The target is a restriction system protein with an Mrr-like N-terminal domain, from an unclassified Bacillota.

Target sequence: MPIPKYQEMMLPLLRYLSDGEKHTTKELYCYLSIFFNLTEEEVKQKMLNRNHGIFYDRLGWAKLYLQKAKLIESVARSTLKITSRGKEVLEDINLSELSPSFLVQFPEFELFLRKATR

Starting minibinder: QTLEELFDAFDTLQDLLHEVKAAHGVDGDEELSPEERARIVREFIAKAIQMPGISPEQLRAFLEAFQ

In silico complex, binder last:
């Protein structure tokens, strides 16, 4: 079973935080592993020739982009909370997936991308 | 508590690494050339050594695990 892409993780991540409470990143990783029905082997799956977890890496990207779009915020080390903007996004009942193309509507995310240089 | 400290350190270091990658225009788990990776790793290390609460041992362990 393939590890989900970060685009597939952003909306479930945001929904998990929808209670408006503080949640640790450890809680988030545990919840999403269950949400995606990942086995222990899939959670432990490493990139080729590295000891770096694919699931943890991709979830980190989902977290970063949601933060840059201001849909979630860090309230302490390894601790996250949904913002009012994040709650507004969740009101869209037709939304099935988040993506960078969706997030560019938010000026903070658009600026973040514009400043990136390769 | 030691395992929890290591997880928090790695989570913090992964966040920094992703931020450095994103600042260089990398999106997700794109493959990088050796030159691109070296440039990113150098910038990452320069920032990581300034982080409070991250020991040189933790940084070394992270680099071994995530490179």
């Amino acid at each position: 079973m393939p590890i989900p892409k970060y685009q597939e993780m952003m909306l479930p991540l945001l929904r998990y935080l929808s209670d408006g409470e503080k949640h640790t990143t450890k809680e988030l990783y545990c919840y999403l592993s269950i949400f995606f029905n990942l086995t222990e082997e899939e959670v432990k799956q490493k990139m080729l020739n590295r000891n770096h977890g694919i699931f943890y890496d991709r979830l980190g990207w989902a977290k970063l982009y949601l933060q840059k779009a201001k849909l979630i915020e860090s309230v302490a080390r390894s601790t996250l909370k949904i913002t009012s903007r994040g709650k507004e996004v969740l009101e869209d009942i037709n939304l099935s997936e988040l993506s960078p193309s969706f997030l560019v509507q938010f000026p903070e995310f658009e600026l973040f991308l514009r400043k990136a240089t390769r | 508590q030691t395992l929890e400290e290591l997880f928090d350190a790695f989570d913090t270091l992964q966040d920094l690494l992703h931020e450095v990658k994103a600042a260089h225009g990398v999106d997700g788990d794109e493959e990088l050339s050796p030159e691109e990776r070296a440039r990113i790793v150098r910038e990452f290390i320069a920032k990581a050594i300034q982080m409070p609460g991250i020991s040189p041992e933790q940084l070394r362990a992270f680099l071994e695990a995530f490179q």

All structures and binding effects here come from computational predictions of the complex, and none has been measured.

## Step 1: H18D/A22M

H18D/A22M ranks far lower than the starting design. In the binder's first helix, H18 hydrogen-bonds to the target's D57 and W61, while A22 rests against the target's W61 and F112. The variant has no reliable pose. An aspartate may be repelled by D57, or methionine may be too large for the alanine's space.

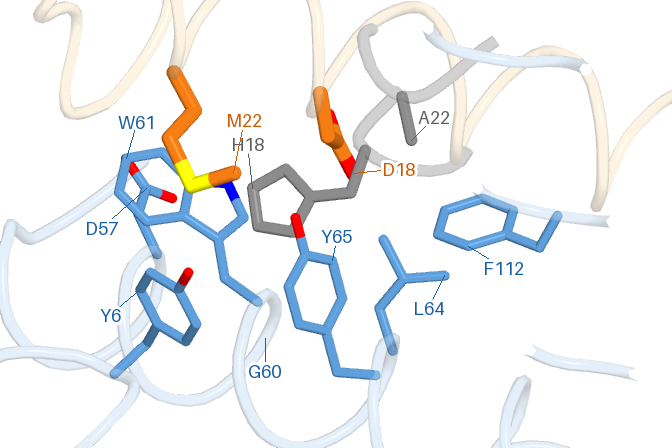
H18D/A22M near the target's D57, W61 and F112, with old side chains in gray, new ones in orange and target residues in blue. The close-ups each come from a single predicted structure, whose polar contacts are dashed; the text follows the consensus of the predictions, so the two can differ.

## Step 2: D27S/E30G

D27S/E30G also underperforms badly in silico. Both sit in the binder's first loop, where D27 hydrogen-bonds to the target's Y6 and Y65, and E30 forms a salt bridge with the target's R118. The variant cannot be placed confidently, perhaps because the smaller residues leave the loop poorly anchored.

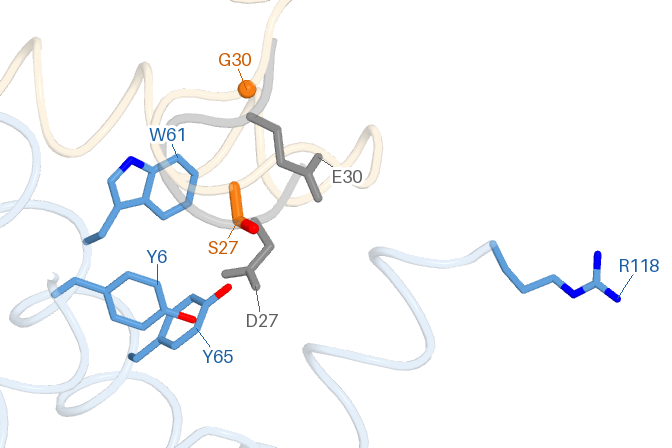
D27S/E30G with the target's Y6, W61, Y65 and R118.

## Step 3: E19V/H24N/G25A

E19V/H24N/G25A is computed to be strongly unfavorable, and its pose is uncertain. The binder's H24 and G25, where the first helix ends, only graze the target's C-terminus, but E19 pairs with the target's K68. Losing that salt bridge is a plausible cause, though replacing the glycine could also strain the turn.

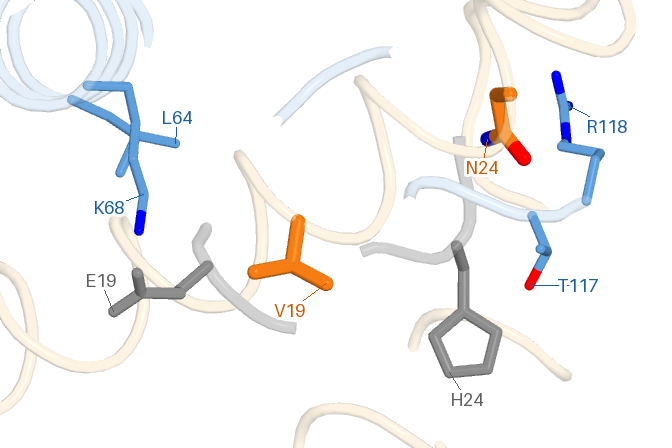
E19V/H24N, with the variant laid onto the earlier pose, beside the target's L64, K68, T117 and R118.

## Step 4: Q14W

On its own, Q14W ranks far lower. The binder's Q14, midway along the first helix, hydrogen-bonds to the target's H52 and the backbone of Y56. No dependable pose emerges with tryptophan, which suggests there is no room for so large a ring.

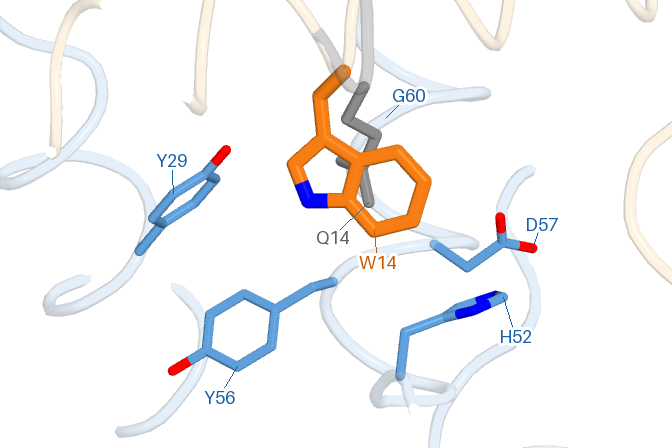
Q14W with the target's H52, Y56, D57 and G60.

## Step 5: F10Y

F10Y outperforms the starting design in silico and becomes the running best. F10, in the first helix, has no consistent target contact, whereas tyrosine hydrogen-bonds to the target's H52 and packs against H52 and Y56. The binder's F7, D11 and Q14 also gain contacts with Y56, while those to the target's Y29 disappear. The added hydroxyl probably helps seat the helix.

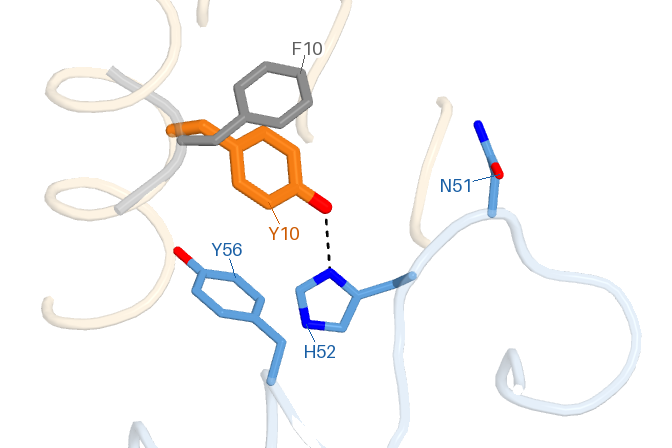
F10Y with the target's N51, H52 and Y56.

## Step 6: E4I/K21D/E30K

E4I/K21D/E30K ranks far below the running best. Binder positions 4 and 30 make little or no contact before or after, and D21 lies against the target's W61 as K21 does. Aspartate may suit that ring less than lysine's long chain, and the binder's D27 loses its hold on the target's Y6, but no single culprit stands out.

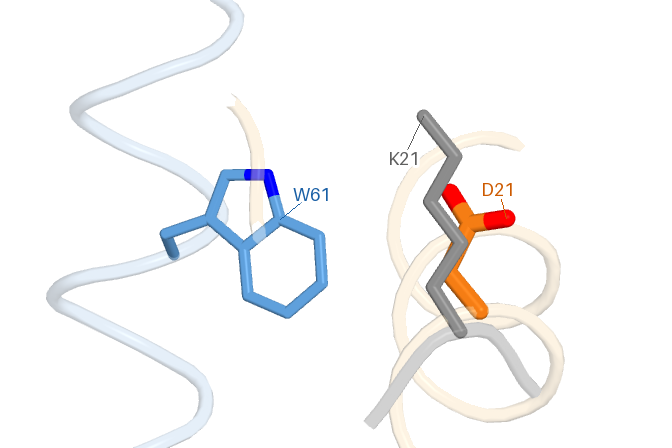
K21D beside the target's W61.

## Step 7: D8T/Y10G

D8T/Y10G is computed to be highly unfavorable. The binder's T8 exchanges a hydrogen bond to the target's S78 for packing against R77. G10 gives up the tyrosine's contacts with the target's H52 and only brushes Y56. Given step 5, the missing ring is the likelier cause, and glycine also tends to destabilize helices.

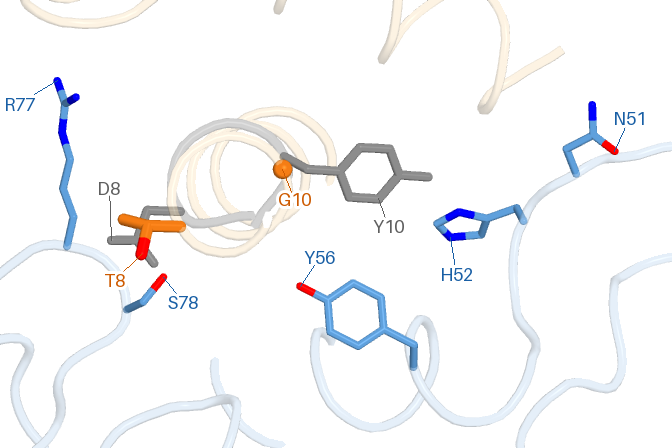
D8T/Y10G with the target's H52, Y56, R77 and S78.

## Step 8: V26Y

V26Y ranks about level with the running best and is not kept. The loop valine skims the target's W61 and Y65, while tyrosine leans on the target's R118, which also gains a hydrogen bond from the binder's G25 backbone. Contacts with this terminal residue seem to add little.

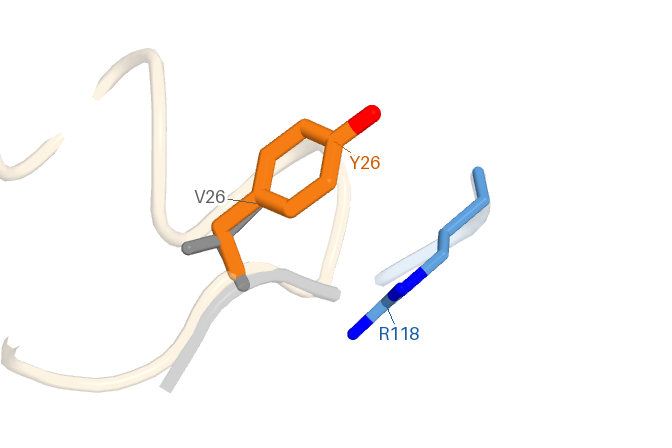
V26Y beside the target's R118.

## Step 9: E19S/R37I

In silico, E19S/R37I underperforms by a wide margin. R37I, in the second helix, removes a positive charge from beside the target's R50, which might be expected to help. However, the binder's S19 loses the salt bridge and packing with the target's K68 and hardly reaches L64. As in step 3, suspicion falls on losing E19.

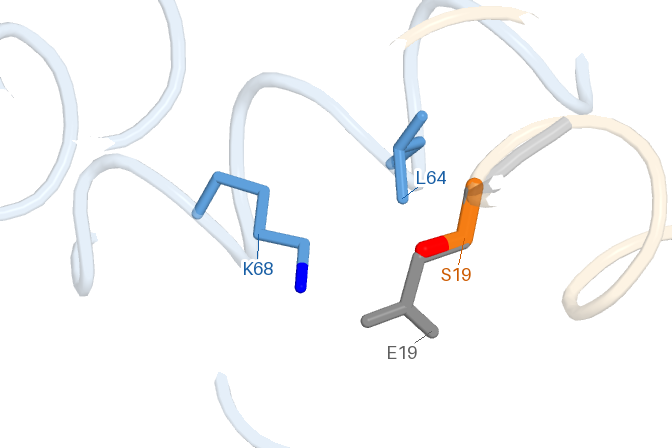
E19S with the target's L64 and K68.

## Step 10: D8E/F66Q

D8E/F66Q ranks higher and is the new running best. In the third helix, Q66 keeps the phenylalanine's packing against the target's H52 and adds a hydrogen bond to it, though a backbone bond to R50 goes. The binder's E8 loses the aspartate's hydrogen bond to the target's S78, while its T12 now meets the target's R77. A polar partner for H52 may explain the gain, but neither substitution is tested alone.

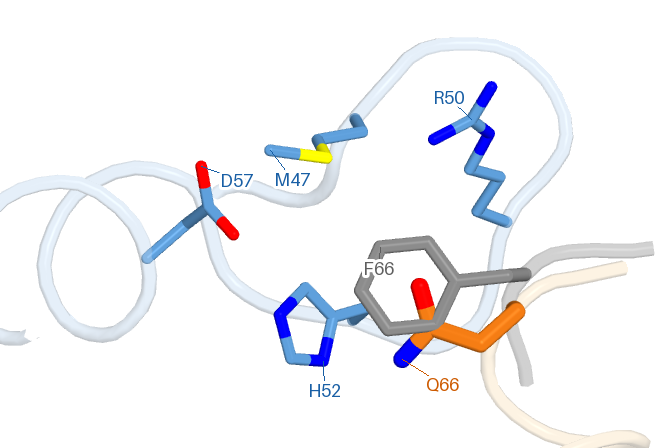
F66Q with the target's M47, R50, H52 and D57.

## Step 11: D29P

D29P alone is computed to be unfavorable. The binder's loop loses its salt bridge with the target's R58, and proline makes only glancing contact with the target's D57 and W61. The binder's nearby D27 also loses packing on the target's Y6 and its hydrogen bond to Y65. Here, proline apparently offers nothing in exchange.

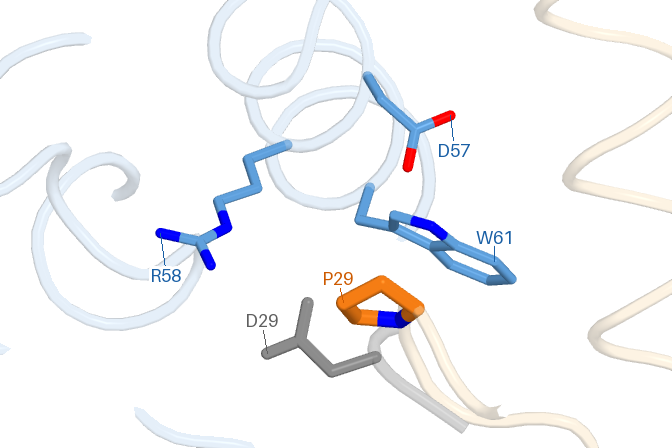
D29P with the target's D57, R58 and W61.

## Step 12: E8S/T12V

With E8S/T12V, the design ranks lower. These first-helix positions behave much as before: S8 grazes the target's S78, and V12 packs against the target's R77. The local contacts do not explain the drop, although the binder's F7 and D11 lose packing on the target's T25 and S78, respectively.

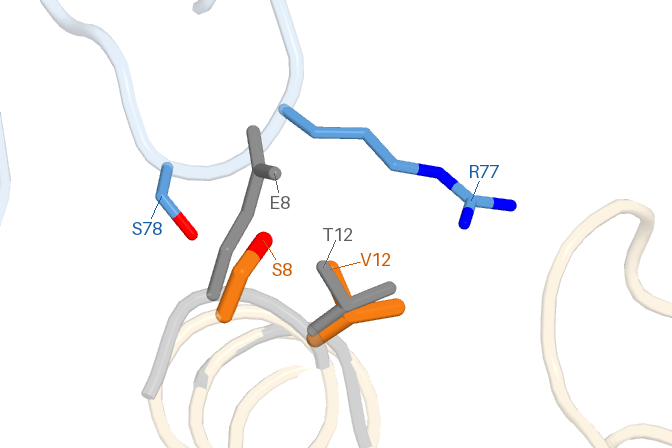
E8S/T12V with the target's R77 and S78.

## Step 13: I54D

I54D heavily underperforms the running best in silico. The loop isoleucine makes only slight contact with the target's R77, and aspartate forms a salt bridge with it. However, R77 loses its hydrogen bond to the binder's P52 backbone and trades packing for a hydrogen bond with the binder's T12. An exposed charge pair may not repay that rearrangement.

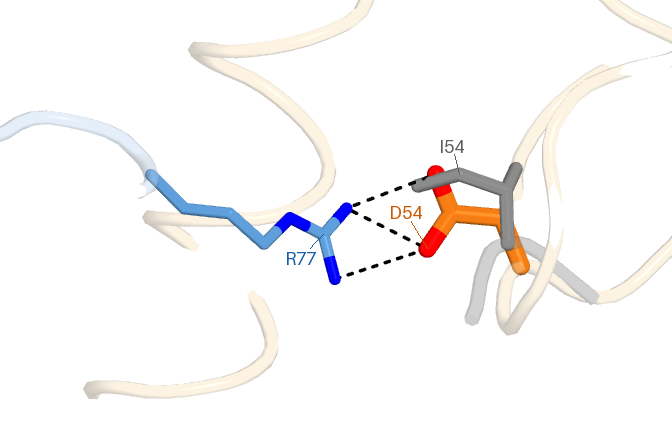
I54D beside the target's R77.

## Step 14: E19L/G28D/M51Q

E19L/G28D/M51Q ranks far lower. The binder's L19 packs against the target's L64 but gives up the K68 salt bridge. In the loops, D28 moves onto the target's W61, and Q51 loses a faint contact with the target's R77. The binder's Y10 also loses its hydrogen bond to the target's H52. Blame cannot be assigned, but hydrophobic packing at 19 does not rescue this combination.

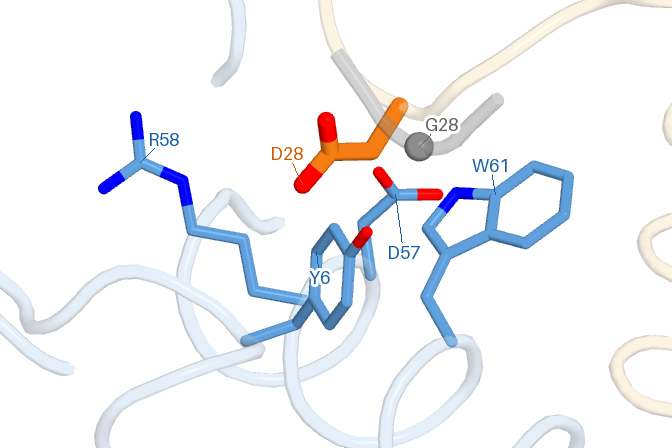
G28D with the target's Y6, D57, R58 and W61.

## Step 15: D11E/K21F

D11E/K21F is computed to be very unfavorable. The binder's E11 retains the contacts with the target's T25, S78 and K63 but loses the hydrogen bond to Y56, and F21 lies on the target's W61 as lysine does. The binder's F7 also comes away from the target's T25 and Y56. The longer acid may displace the helix, though K21F could contribute.

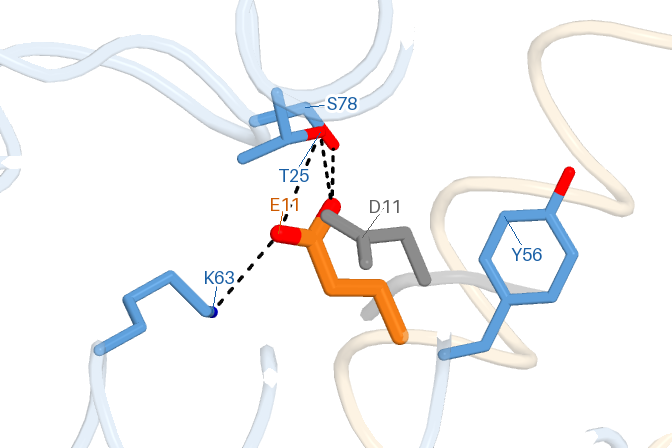
D11E with the target's T25, Y56, K63 and S78.

## Step 16: Q14S/D27L/D29P

Q14S/D27L/D29P outperforms the running best in silico and replaces it. The binder's S14 still packs against the target's Y56 but drops the hydrogen bonds to H52 and D57. L27 leaves the target's Y6 to pack against F112 and A116, and hydrogen-bonds to Y65 through its backbone. The binder's P29 gives up the bridge to the target's R58 but now rests on Y6 and W61.

Since D29P alone ranks lower, its effect seems to depend on its partners. Leucine may reposition the loop so that both residues cover hydrophobic surface, though the share of Q14S is unknown.

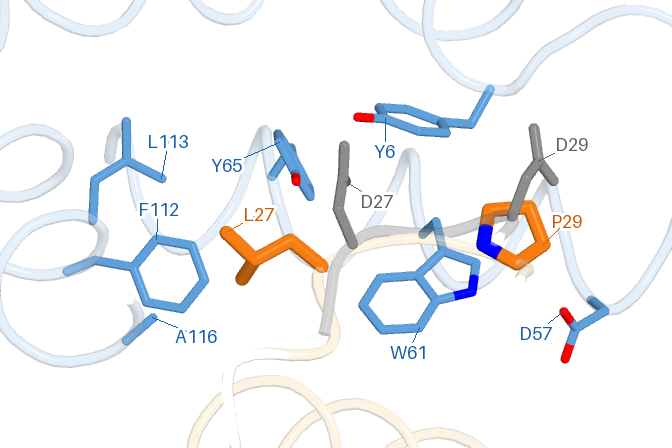
D27L/D29P with the target's Y6, W61, Y65, F112 and A116.

## Step 17: P29F

P29F ranks lower than the running best. Phenylalanine keeps the packing against the target's Y6 and W61 and adds R58, but the binder's L27 loses its contacts with the target's Y65 and F112. The compact, rigid proline probably holds this loop in a shape that suits the leucine.

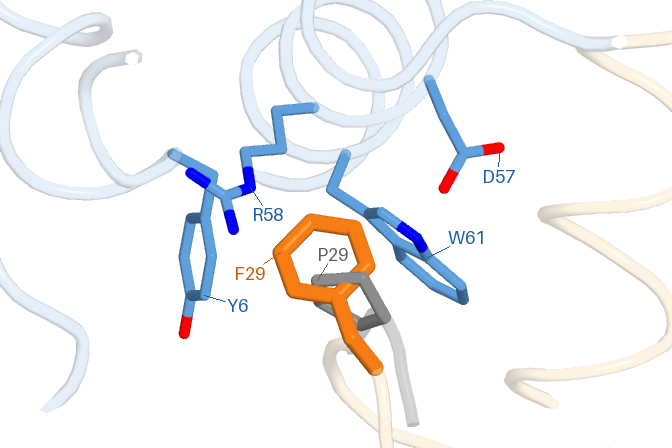
P29F with the target's Y6, D57, R58 and W61.

## What the predictions favor

The best design comes from step 16 and carries D8E/F10Y/Q14S/D27L/D29P/F66Q. It ranks far higher than the start, with a confidently predicted interface.

Final sequence: QTLEELFEAYDTLSDLLHEVKAAHGVLGPEELSPEERARIVREFIAKAIQMPGISPEQLRAFLEAQQ

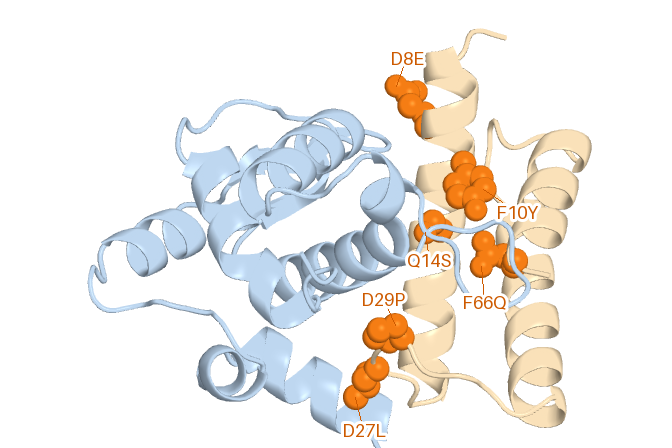
The final complex, with the target in pale blue, the binder in pale orange and side chains that differ from the start as orange spheres.

The binder's first helix carries most of the modelled interface. The predictions favor tyrosine at 10, against the target's H52 and Y56, and a short acid at 11, among the target's T25, Y56, K63 and S78. The binder's F7 packs beside them, while its D15 and E19 pair with the target's K63 and K68. The binder's H18 and K21 meet the target's W61, and A22 fits against F112. Every variant replacing 11, 18, 19, 21 or 22 ranks far lower, although always alongside other substitutions.

Beyond that helix, the models favor leucine at 27 together with proline at 29, covering the target's F112, A116, Y6 and W61. Glutamine at 66 offers the target's H52 both packing and a hydrogen bond.

The predictions argue against tryptophan at 14, aspartate at 54, and either phenylalanine or a lone proline substitution at 29. A new contact, even a salt bridge, can come with a lower rank when neighboring residues lose theirs.